Designing a nanobody against quinol monooxygenase YgiN

The target is quinol monooxygenase YgiN from Paenibacillus, possibly a single domain of it.

Target sequence: MIIIHAELVIDSAHREAFLEKARATVEATLREEGNLGYKLYEDADRPNTFLFVEKWASKEAIDLHGKSEYFTSFFAAASGWLQAPFKPEIFVVQAPAQ

Starting nanobody, numbered sequentially along the chain: QVQLQESGGGLVQAGGSLRLSCAASGRTDDLLAMGWFRQAPGTEREFVAAILRSSGKAYYADSVKGRFTISIDKAKNTVYLQMNSLKPEDTAVYYCAAFLRRSSYEYKTYWGQGTQVTVSS

Here is the predicted structure of the unmutated complex.
């Protein structure tokens, strides 16, 4: 299983537009076969600092997601609103012991 | 590593047309999409249009639908923005953007220097 933490620091003036597109992306991503979870969080102490917590079955699933029309269109719009570099953290995890 | 060269801005009367172009050069093998943003003085940067390199599918802001057309020449990695029926509200610096996926986990956005579009009434 692969976990991704993708932090996005968004310009406050674009919060609502960002959330609208982000919610649509979450809904579409949850229907992907290789997705095991996809949630958007906001930092309690830093307004407009958002975190996607993503769970993927495989690297192939991530590659399909990253090329999807809805993710590409979301990222194309959101990239103009970033206040910090986009640098996701990636964790390759083993299944827990039974 | 990716350079963007914009052209086609200028001064035009309301109701007129302009065509912007932006060529991407350098390491572009993993280019996913190109697009345009704009910013007027005292306002936030605004999404205008984007086009997916592989499918040619285009996306537009509501404020420009029916007036602007984005297209791409995939062989040249060059994006075009045909702007028709221009209004004074379209006055802004227009920035070209290139959206790349460098690896399964790495995305990069490159920006042009901007080109001024001025629409007089």
């Amino acid at each position: 299983m692969i976990i991704i933490h993708a932090e996005l620091v968004i310009d406050s003036a674009h919060r609502e537009a960002f959330l609208e597109k982000a919610r649509a992306t979450v809904e579409a991503t949850l229907r992907e076969e290789g997705n095991l979870g996809y949630k958007l969080y906001e930092d309690a102490d830093r307004p407009n600092t958002f975190l996607f917590v993503e769970k993927w079955a495989s690297k192939e699933a991530i590659d399909l997601h990253g090329k999807s029309e809805y993710f590409t269109s979301f990222f194309a719009a959101a990239s103009g609103w970033l206040q910090a570099p986009f640098k996701p953290e990636i964790f390759v995890v083993q299944a827990p012991a039974q | 590593q990716v350079q963007l060269q914009e052209s086609g801005g200028g001064l035009v009367q309301a109701g007129g047309s302009l065509r912007l172009s932006c060529a991407a050069s350098g390491r572009t093998d993993d280019l996913l999409a190109m697009g345009w943003f704009r910013q007027a003085p005292g306002t936030e940067r605004e999404f205008v249009a984007a086009i997916l390199r592989s499918s040619g599918k285009a996306y537009y802001a509501d404020s420009v639908k029916g007036r602007f057309t984005i297209s791409i020449d995939k062989a040249k990695n060059t994006v075009y923005l045909q702007m028709n029926s221009l209004k004074p509200e379209d006055t802004a610096v227009y920035y070209c953007a290139a959206f790349l996926r460098r690896s399964s986990y790495e995305y990069k956005t490159y920006w042009g220097q901007g080109t001024q579009v001025t629409v007089s009434s």

Nothing here is measured: every structure and every effect on binding is a computed prediction.

Variant F99M/Y105N has lower predicted affinity than the running best, the starting design. Both positions lie in the binder's CDR3, where F99 rests on the target's helical A76 and S79, and Y105 covers the target's I4, I62 and I90. The variant cannot be placed reliably. Polar asparagine probably suits that isoleucine patch poorly, though either mutation could be responsible.

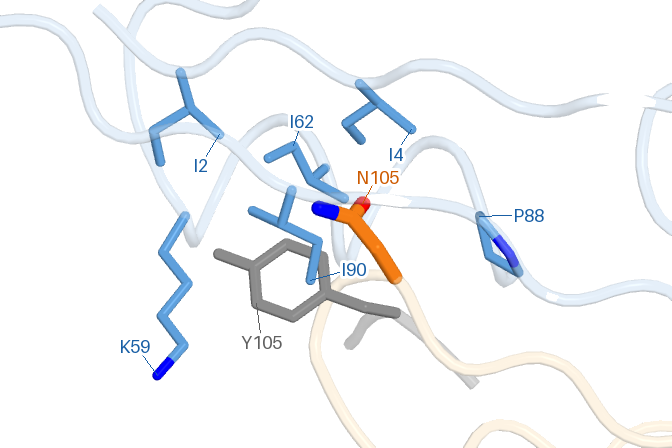
Y105N near target I4, I62 and I90, with the old side chain gray, the new one orange and target residues blue. These views use one predicted model apiece and draw its polar contacts as dashes; the text goes by what most predictions agree on, which may be fewer bonds.

With L32M in place, predicted binding rises, and the mutation is carried forward. This CDR1 residue leans on the target's T72 both before and after. Unbranched, flexible methionine may fit the helix surface more easily, but the contacts alone do not explain the gain.

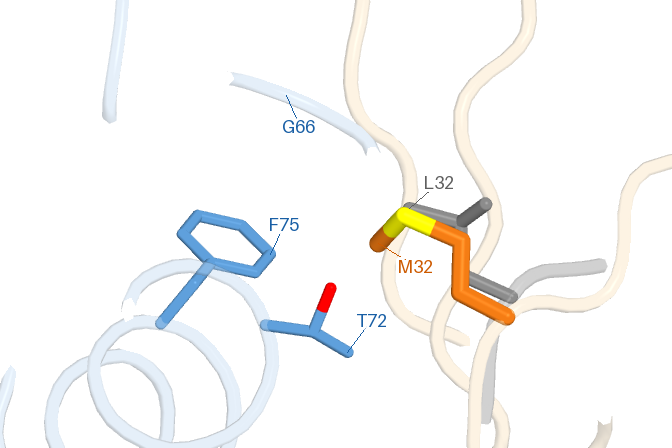
L32M with target G66, T72 and F75.

The binder with S104Y/Y105L is expected to bind less avidly than the running best. In CDR3, S104 touches the target's K59 and hydrogen-bonds to its D63, while Y105 covers the isoleucine patch. No dependable pose emerges, so the cost of enlarging one side chain cannot be separated from that of shrinking its neighbour.

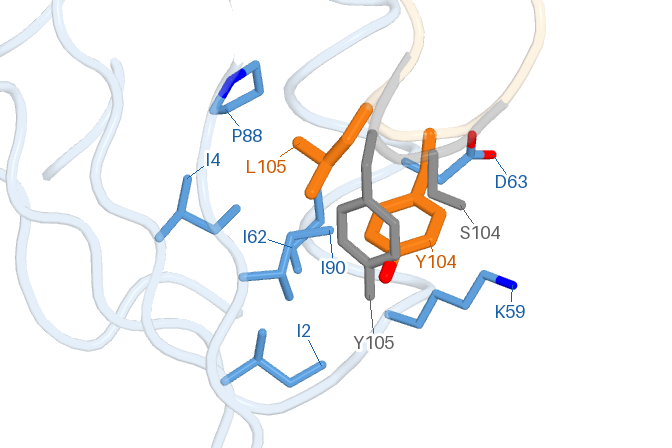
S104Y/Y105L with target residues including I4, K59, I62, D63 and I90.

Variant L52F/R101Y has lower predicted affinity than the running best. L52, in CDR2, lies against the target's E69 and T72. R101, in CDR3, forms a salt bridge with target D63, contacts G66 and hydrogen-bonds to the I62 backbone. The new pose is uncertain. Tyrosine cannot supply the positive charge, a plausible cost, but the bulkier F52 may also contribute.

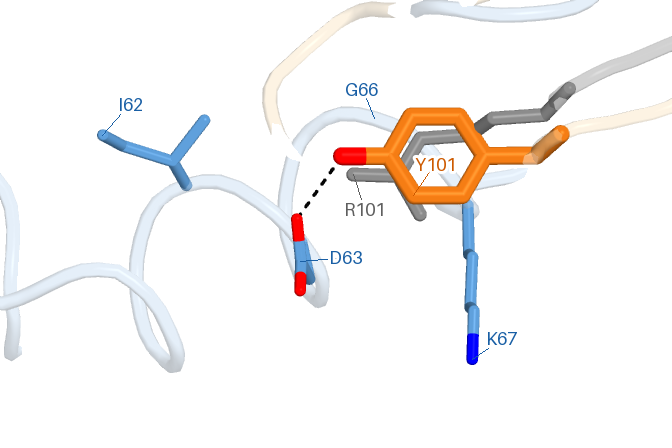
R101Y with target I62, D63, G66 and K67.

With Y107F in place, predicted binding falls sharply. The binder's Y107, in CDR3, sits among the target's F71, F75 and F86. Phenylalanine lacks only the hydroxyl and would seem well matched to these rings, yet the binder no longer has a reliable pose. The contacts offer no explanation.

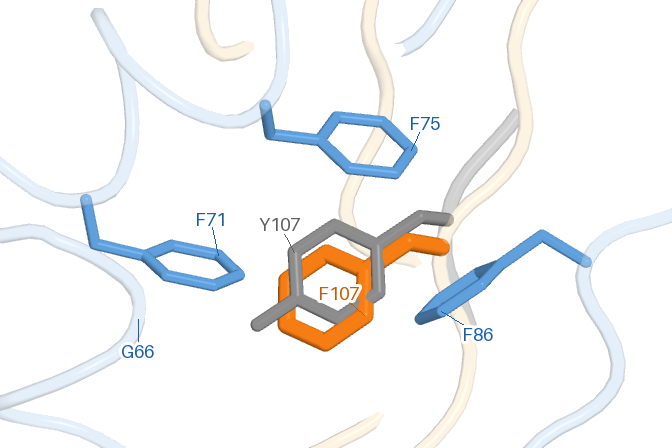
Y107F with target G66, F71, F75 and F86.

The binder with M32Y/S55N is expected to bind much less avidly than the running best. M32 touches target T72, and S55 in CDR2 hydrogen-bonds to target E69. Both replacements are bulkier and might crowd this stretch of helix, although no trustworthy pose is available to show it.

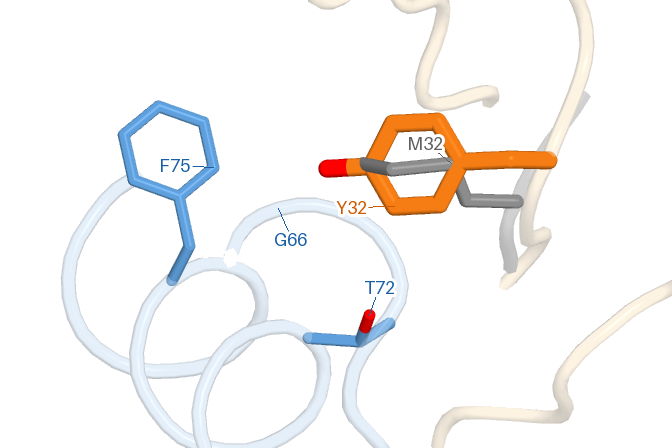
M32Y with target G66, T72 and F75.

Variant S55H/T109F has far lower predicted affinity than the running best. It again replaces the serine bonded to target E69, and puts a ring in CDR3 where T109 only grazes target F75 and S79. Its placement is unresolved. Both variants lacking S55 fare badly, suggesting that the small hydroxyl matters, but neither changes it alone.

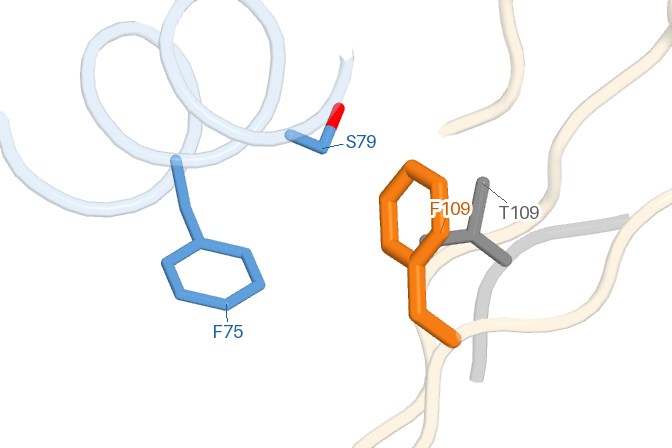
T109F with target F75 and S79.

With Y105I in place, predicted binding rises, and this becomes the running best. Like the tyrosine, I105 contacts the target's strand residues I4 and I90, but it exchanges I62 for P88. The binder's S104 also loses its packing against target K59. A compact, branched hydrocarbon seems to suit this nonpolar patch better than a long phenol.

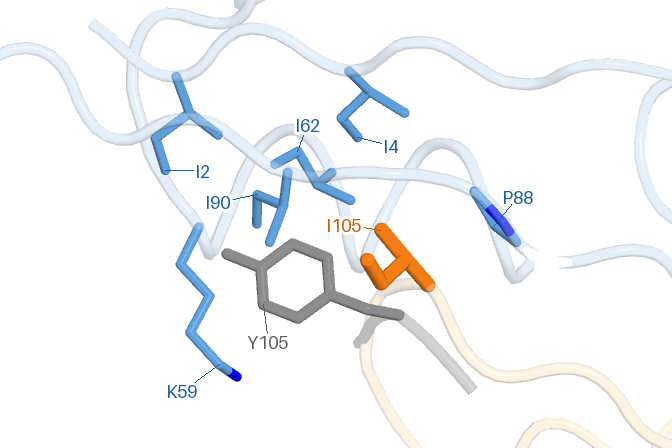
Y105I with target residues including I4, I62, P88 and I90.

The binder with F99H/E106D is expected to bind more avidly than the running best, and both CDR3 mutations are kept. F99 contacts target F75, A76 and S79, whereas H99 retains only A76. Position 106 has no lasting contact either way. Binder R101 also stops packing against target D63, and I105 leaves target I4. These losses do not explain the gain, and neither mutation can take sole credit.

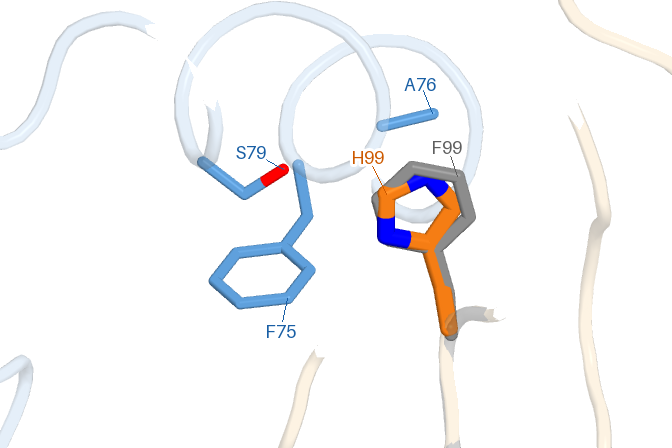
F99H with target F75, A76 and S79.

Variant H99A/R101Q has far lower predicted affinity than the running best. Alanine removes the ring resting on target A76, and neutral glutamine cannot reproduce the salt bridge to target D63. No clear pose results. Giving up shape and charge together is a plausible cause, with the share of each unknown.

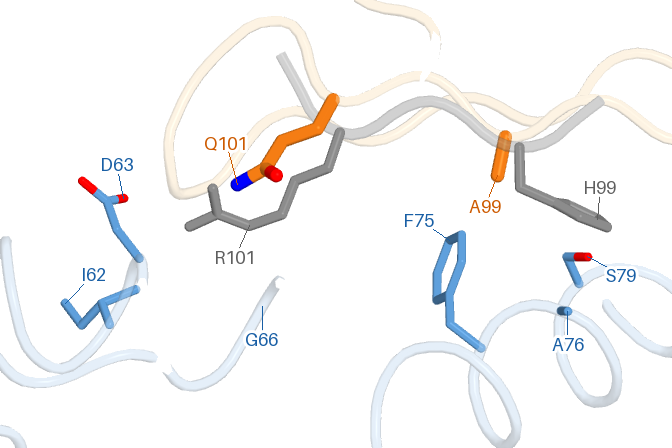
H99A/R101Q with target I62, D63, G66, F75, A76 and S79.

With M32L/H99F in place, predicted binding falls steeply. These mutations restore the starting residues opposite target T72 and A76, yet the binder cannot be positioned with confidence. The result supports keeping M32 and H99, and suggests that residues tolerated at the start need not suit a CDR3 now carrying I105 and D106.

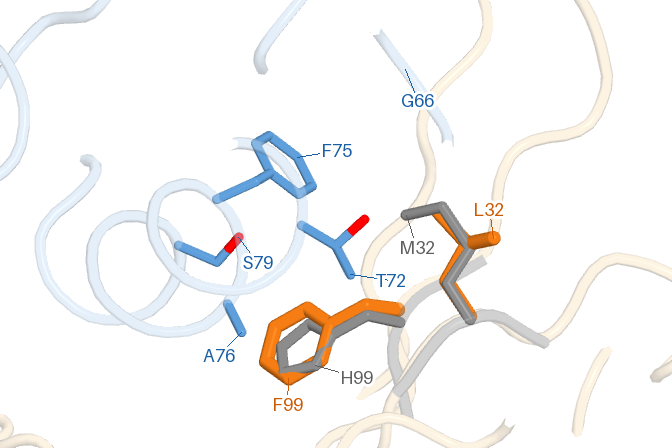
M32L/H99F with target G66, T72, F75, A76 and S79.

The binder with S104F is expected to bind about as avidly as the running best, which stays unchanged. S104 here only brushes target I4, I62, D63 and I90. Phenylalanine settles against K59, I62 and I90, but the binder's I105 loses target P88. There is room for a ring, though its gain may be offset next door.

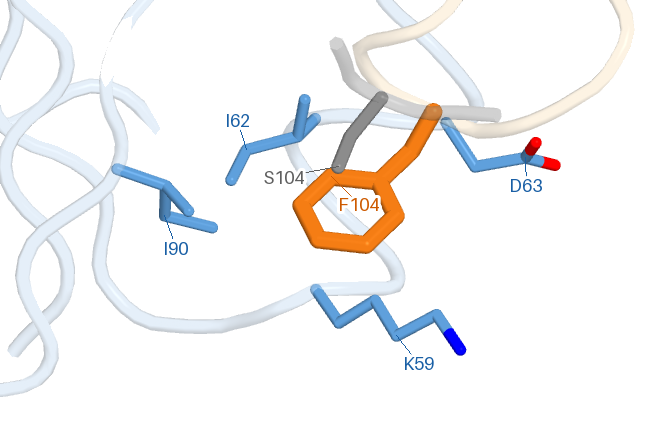
S104F with target K59, I62, D63 and I90.

Variant S104T has higher predicted affinity than the running best and replaces it. Threonine turns serine's glancing contacts into packing against target K59 and I62. Binder R101 again lies against target D63, and I105 gains target I4 and E89. One added methyl group appears to fill the space without displacing the neighbouring side chain.

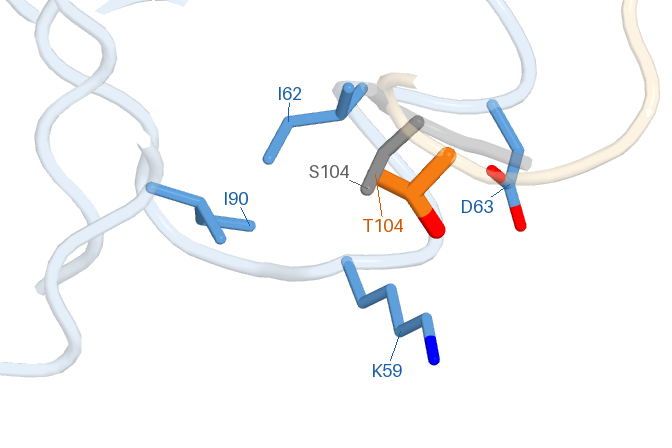
S104T with target K59, I62, D63 and I90.

With S54N in place, predicted binding stays about level, and the mutation is not kept. Neither side chain at this CDR2 position makes steady contact with the target, so a modest polar substitution presumably has little to gain or disturb.

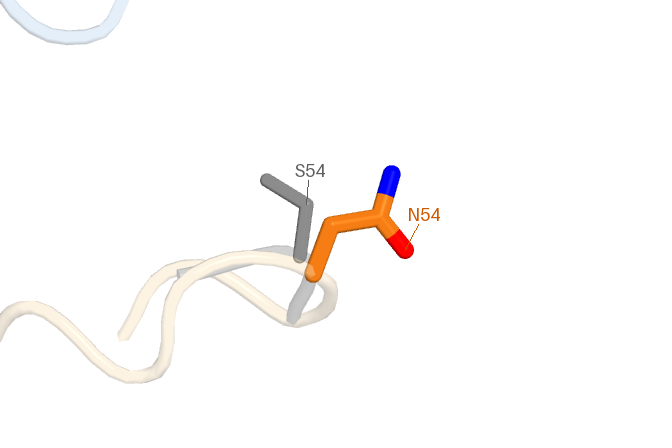
S54N, with no target residue close enough to be drawn.

The binder with Y59D/Y107F is expected to bind more avidly than the running best, and both mutations are carried forward. In CDR2, Y59 rests on target S73, whereas D59 forms a salt bridge with target K21. F107 keeps the tyrosine's contacts with target F71, F75 and F86. Binder T104 gains a hydrogen bond to target D63, while I105 loses target E89. The new charge pair is an attractive explanation, since Y107F alone fared badly. That test used an earlier background, however, and Y59D is not tested alone.

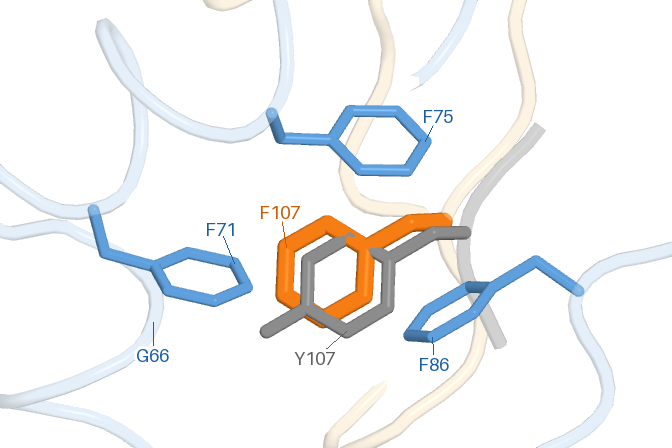
Y107F with target G66, F71, F75 and F86.

Variant D59Y/R101Y has far lower predicted affinity than the running best. Y59 returns to target S73, giving up the salt bridge to K21. Y101 contacts target D63, G66 and K67, but offers D63 a hydrogen bond in place of a charge pair. Binder T104 loses its hold on target K59 and D63, and framework R45 loses a backbone hydrogen bond to target H14. Removing both salt bridges probably accounts for much of the decline.

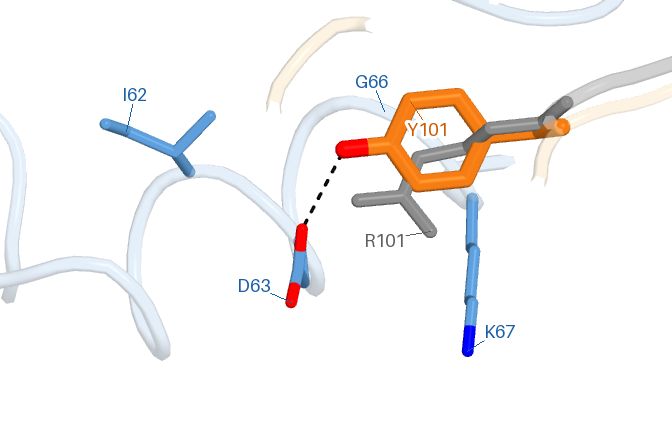
R101Y with target I62, D63, G66 and K67.

With K108W in place, predicted binding falls sharply. K108, in CDR3, scarcely reaches target F75. Tryptophan hydrogen-bonds to target S79, but the whole binder shifts. Its D30 gains a salt bridge with target K67, and its F47 picks up target S79 and G80, while framework F37 loses target A77 and G80. The bulky ring seems to push the binder into a poorer arrangement despite the new bonds.

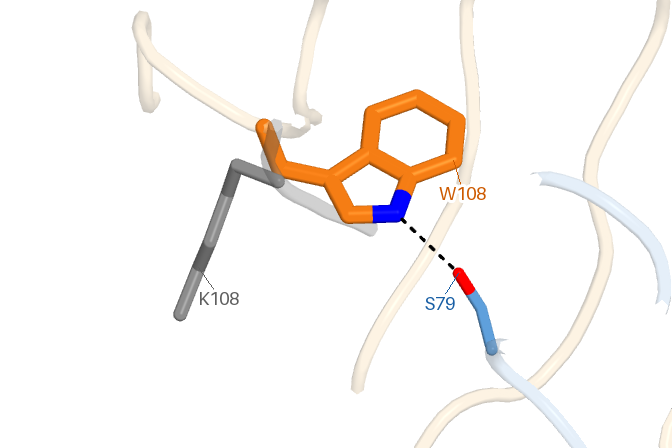
K108W with target S79.

The binder with R101H is expected to bind less avidly than the running best. Histidine contacts target D63, G66 and K67, and binder T104 gains a backbone hydrogen bond to D63, but the salt bridge disappears. Arginine's charge sits unfavorably close to target K67, yet this single mutation suggests that pairing with D63 outweighs the repulsion.

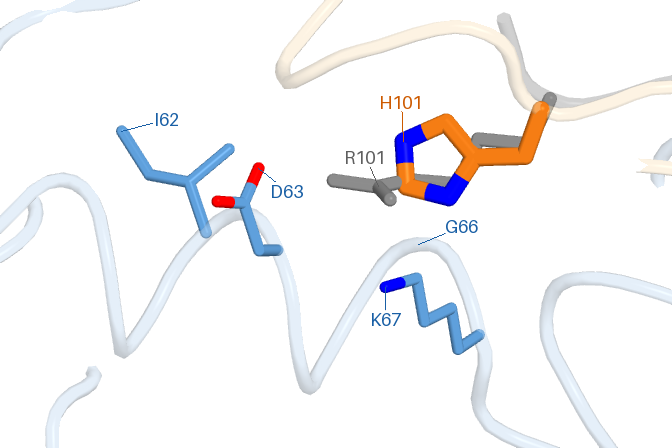
R101H with target I62, D63, G66 and K67.

Variant F107M has lower predicted affinity than the running best. Methionine reaches the same target residues, F71, F75 and F86, while binder R101 loses its packing against target D63. A flexible chain probably fits among these phenylalanines less well than a flat ring does.

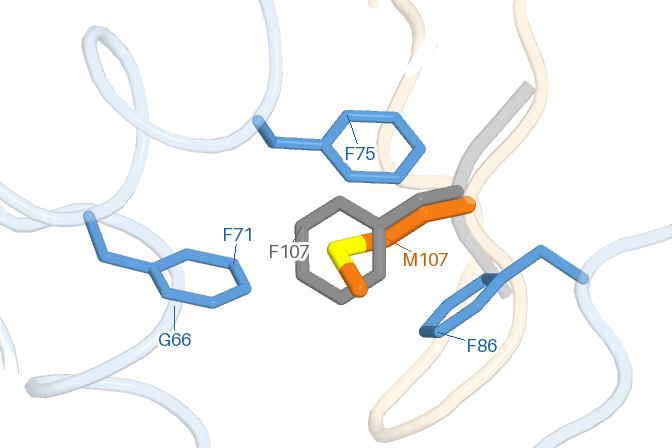
F107M with target G66, F71, F75 and F86.

The best design overall carries L32M/Y59D/F99H/S104T/Y105I/E106D/Y107F. It is predicted to bind far better than the start, with a confidently modelled interface.

Final sequence: QVQLQESGGGLVQAGGSLRLSCAASGRTDDLMAMGWFRQAPGTEREFVAAILRSSGKADYADSVKGRFTISIDKAKNTVYLQMNSLKPEDTAVYYCAAHLRRSTIDFKTYWGQGTQVTVSS

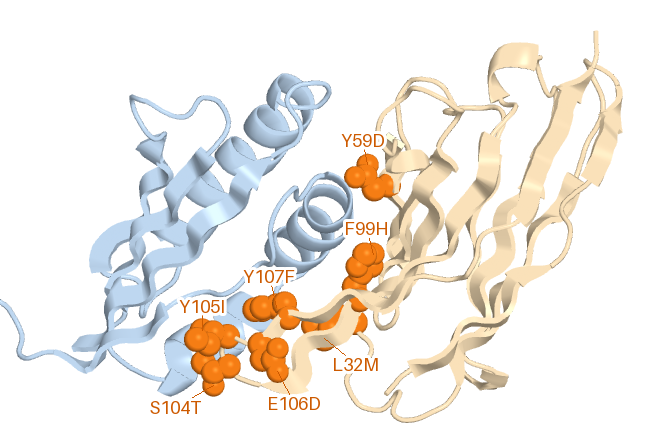
The final complex, with the target pale blue, the binder pale orange and side chains that differ from the start as orange spheres.

The predictions favor a binder whose CDR3 combines nonpolar packing with a well-placed charge. Position 101 wants arginine opposite target D63. Position 104 does best with threonine, which contacts target K59 and I62 and hydrogen-bonds to D63. Position 105 favors isoleucine against target P88 and I90, and position 107 an aromatic ring among target F71, F75 and F86, with the choice of ring apparently depending on the rest of the binder. Histidine at 99, introduced together with D106, rests on target A76 and, like T109, hydrogen-bonds to target S79 in the final model.

Outside CDR3, the predictions favor methionine at 32, which ends up against target K67, aspartate at 59 facing target K21, and retaining L52 and S55 beside target E69. The binder's framework residues F37, F47 and W111 cover the helical surface at target A77, G80 and W81.

The predictions argue against removing the salt bridges or placing tryptophan at 108. They also caution against enlarging positions 32, 55 and 109, although that evidence comes only from paired mutations. Extra contacts are no guarantee of better predicted binding, particularly when they displace a neighbour or shift the whole binder.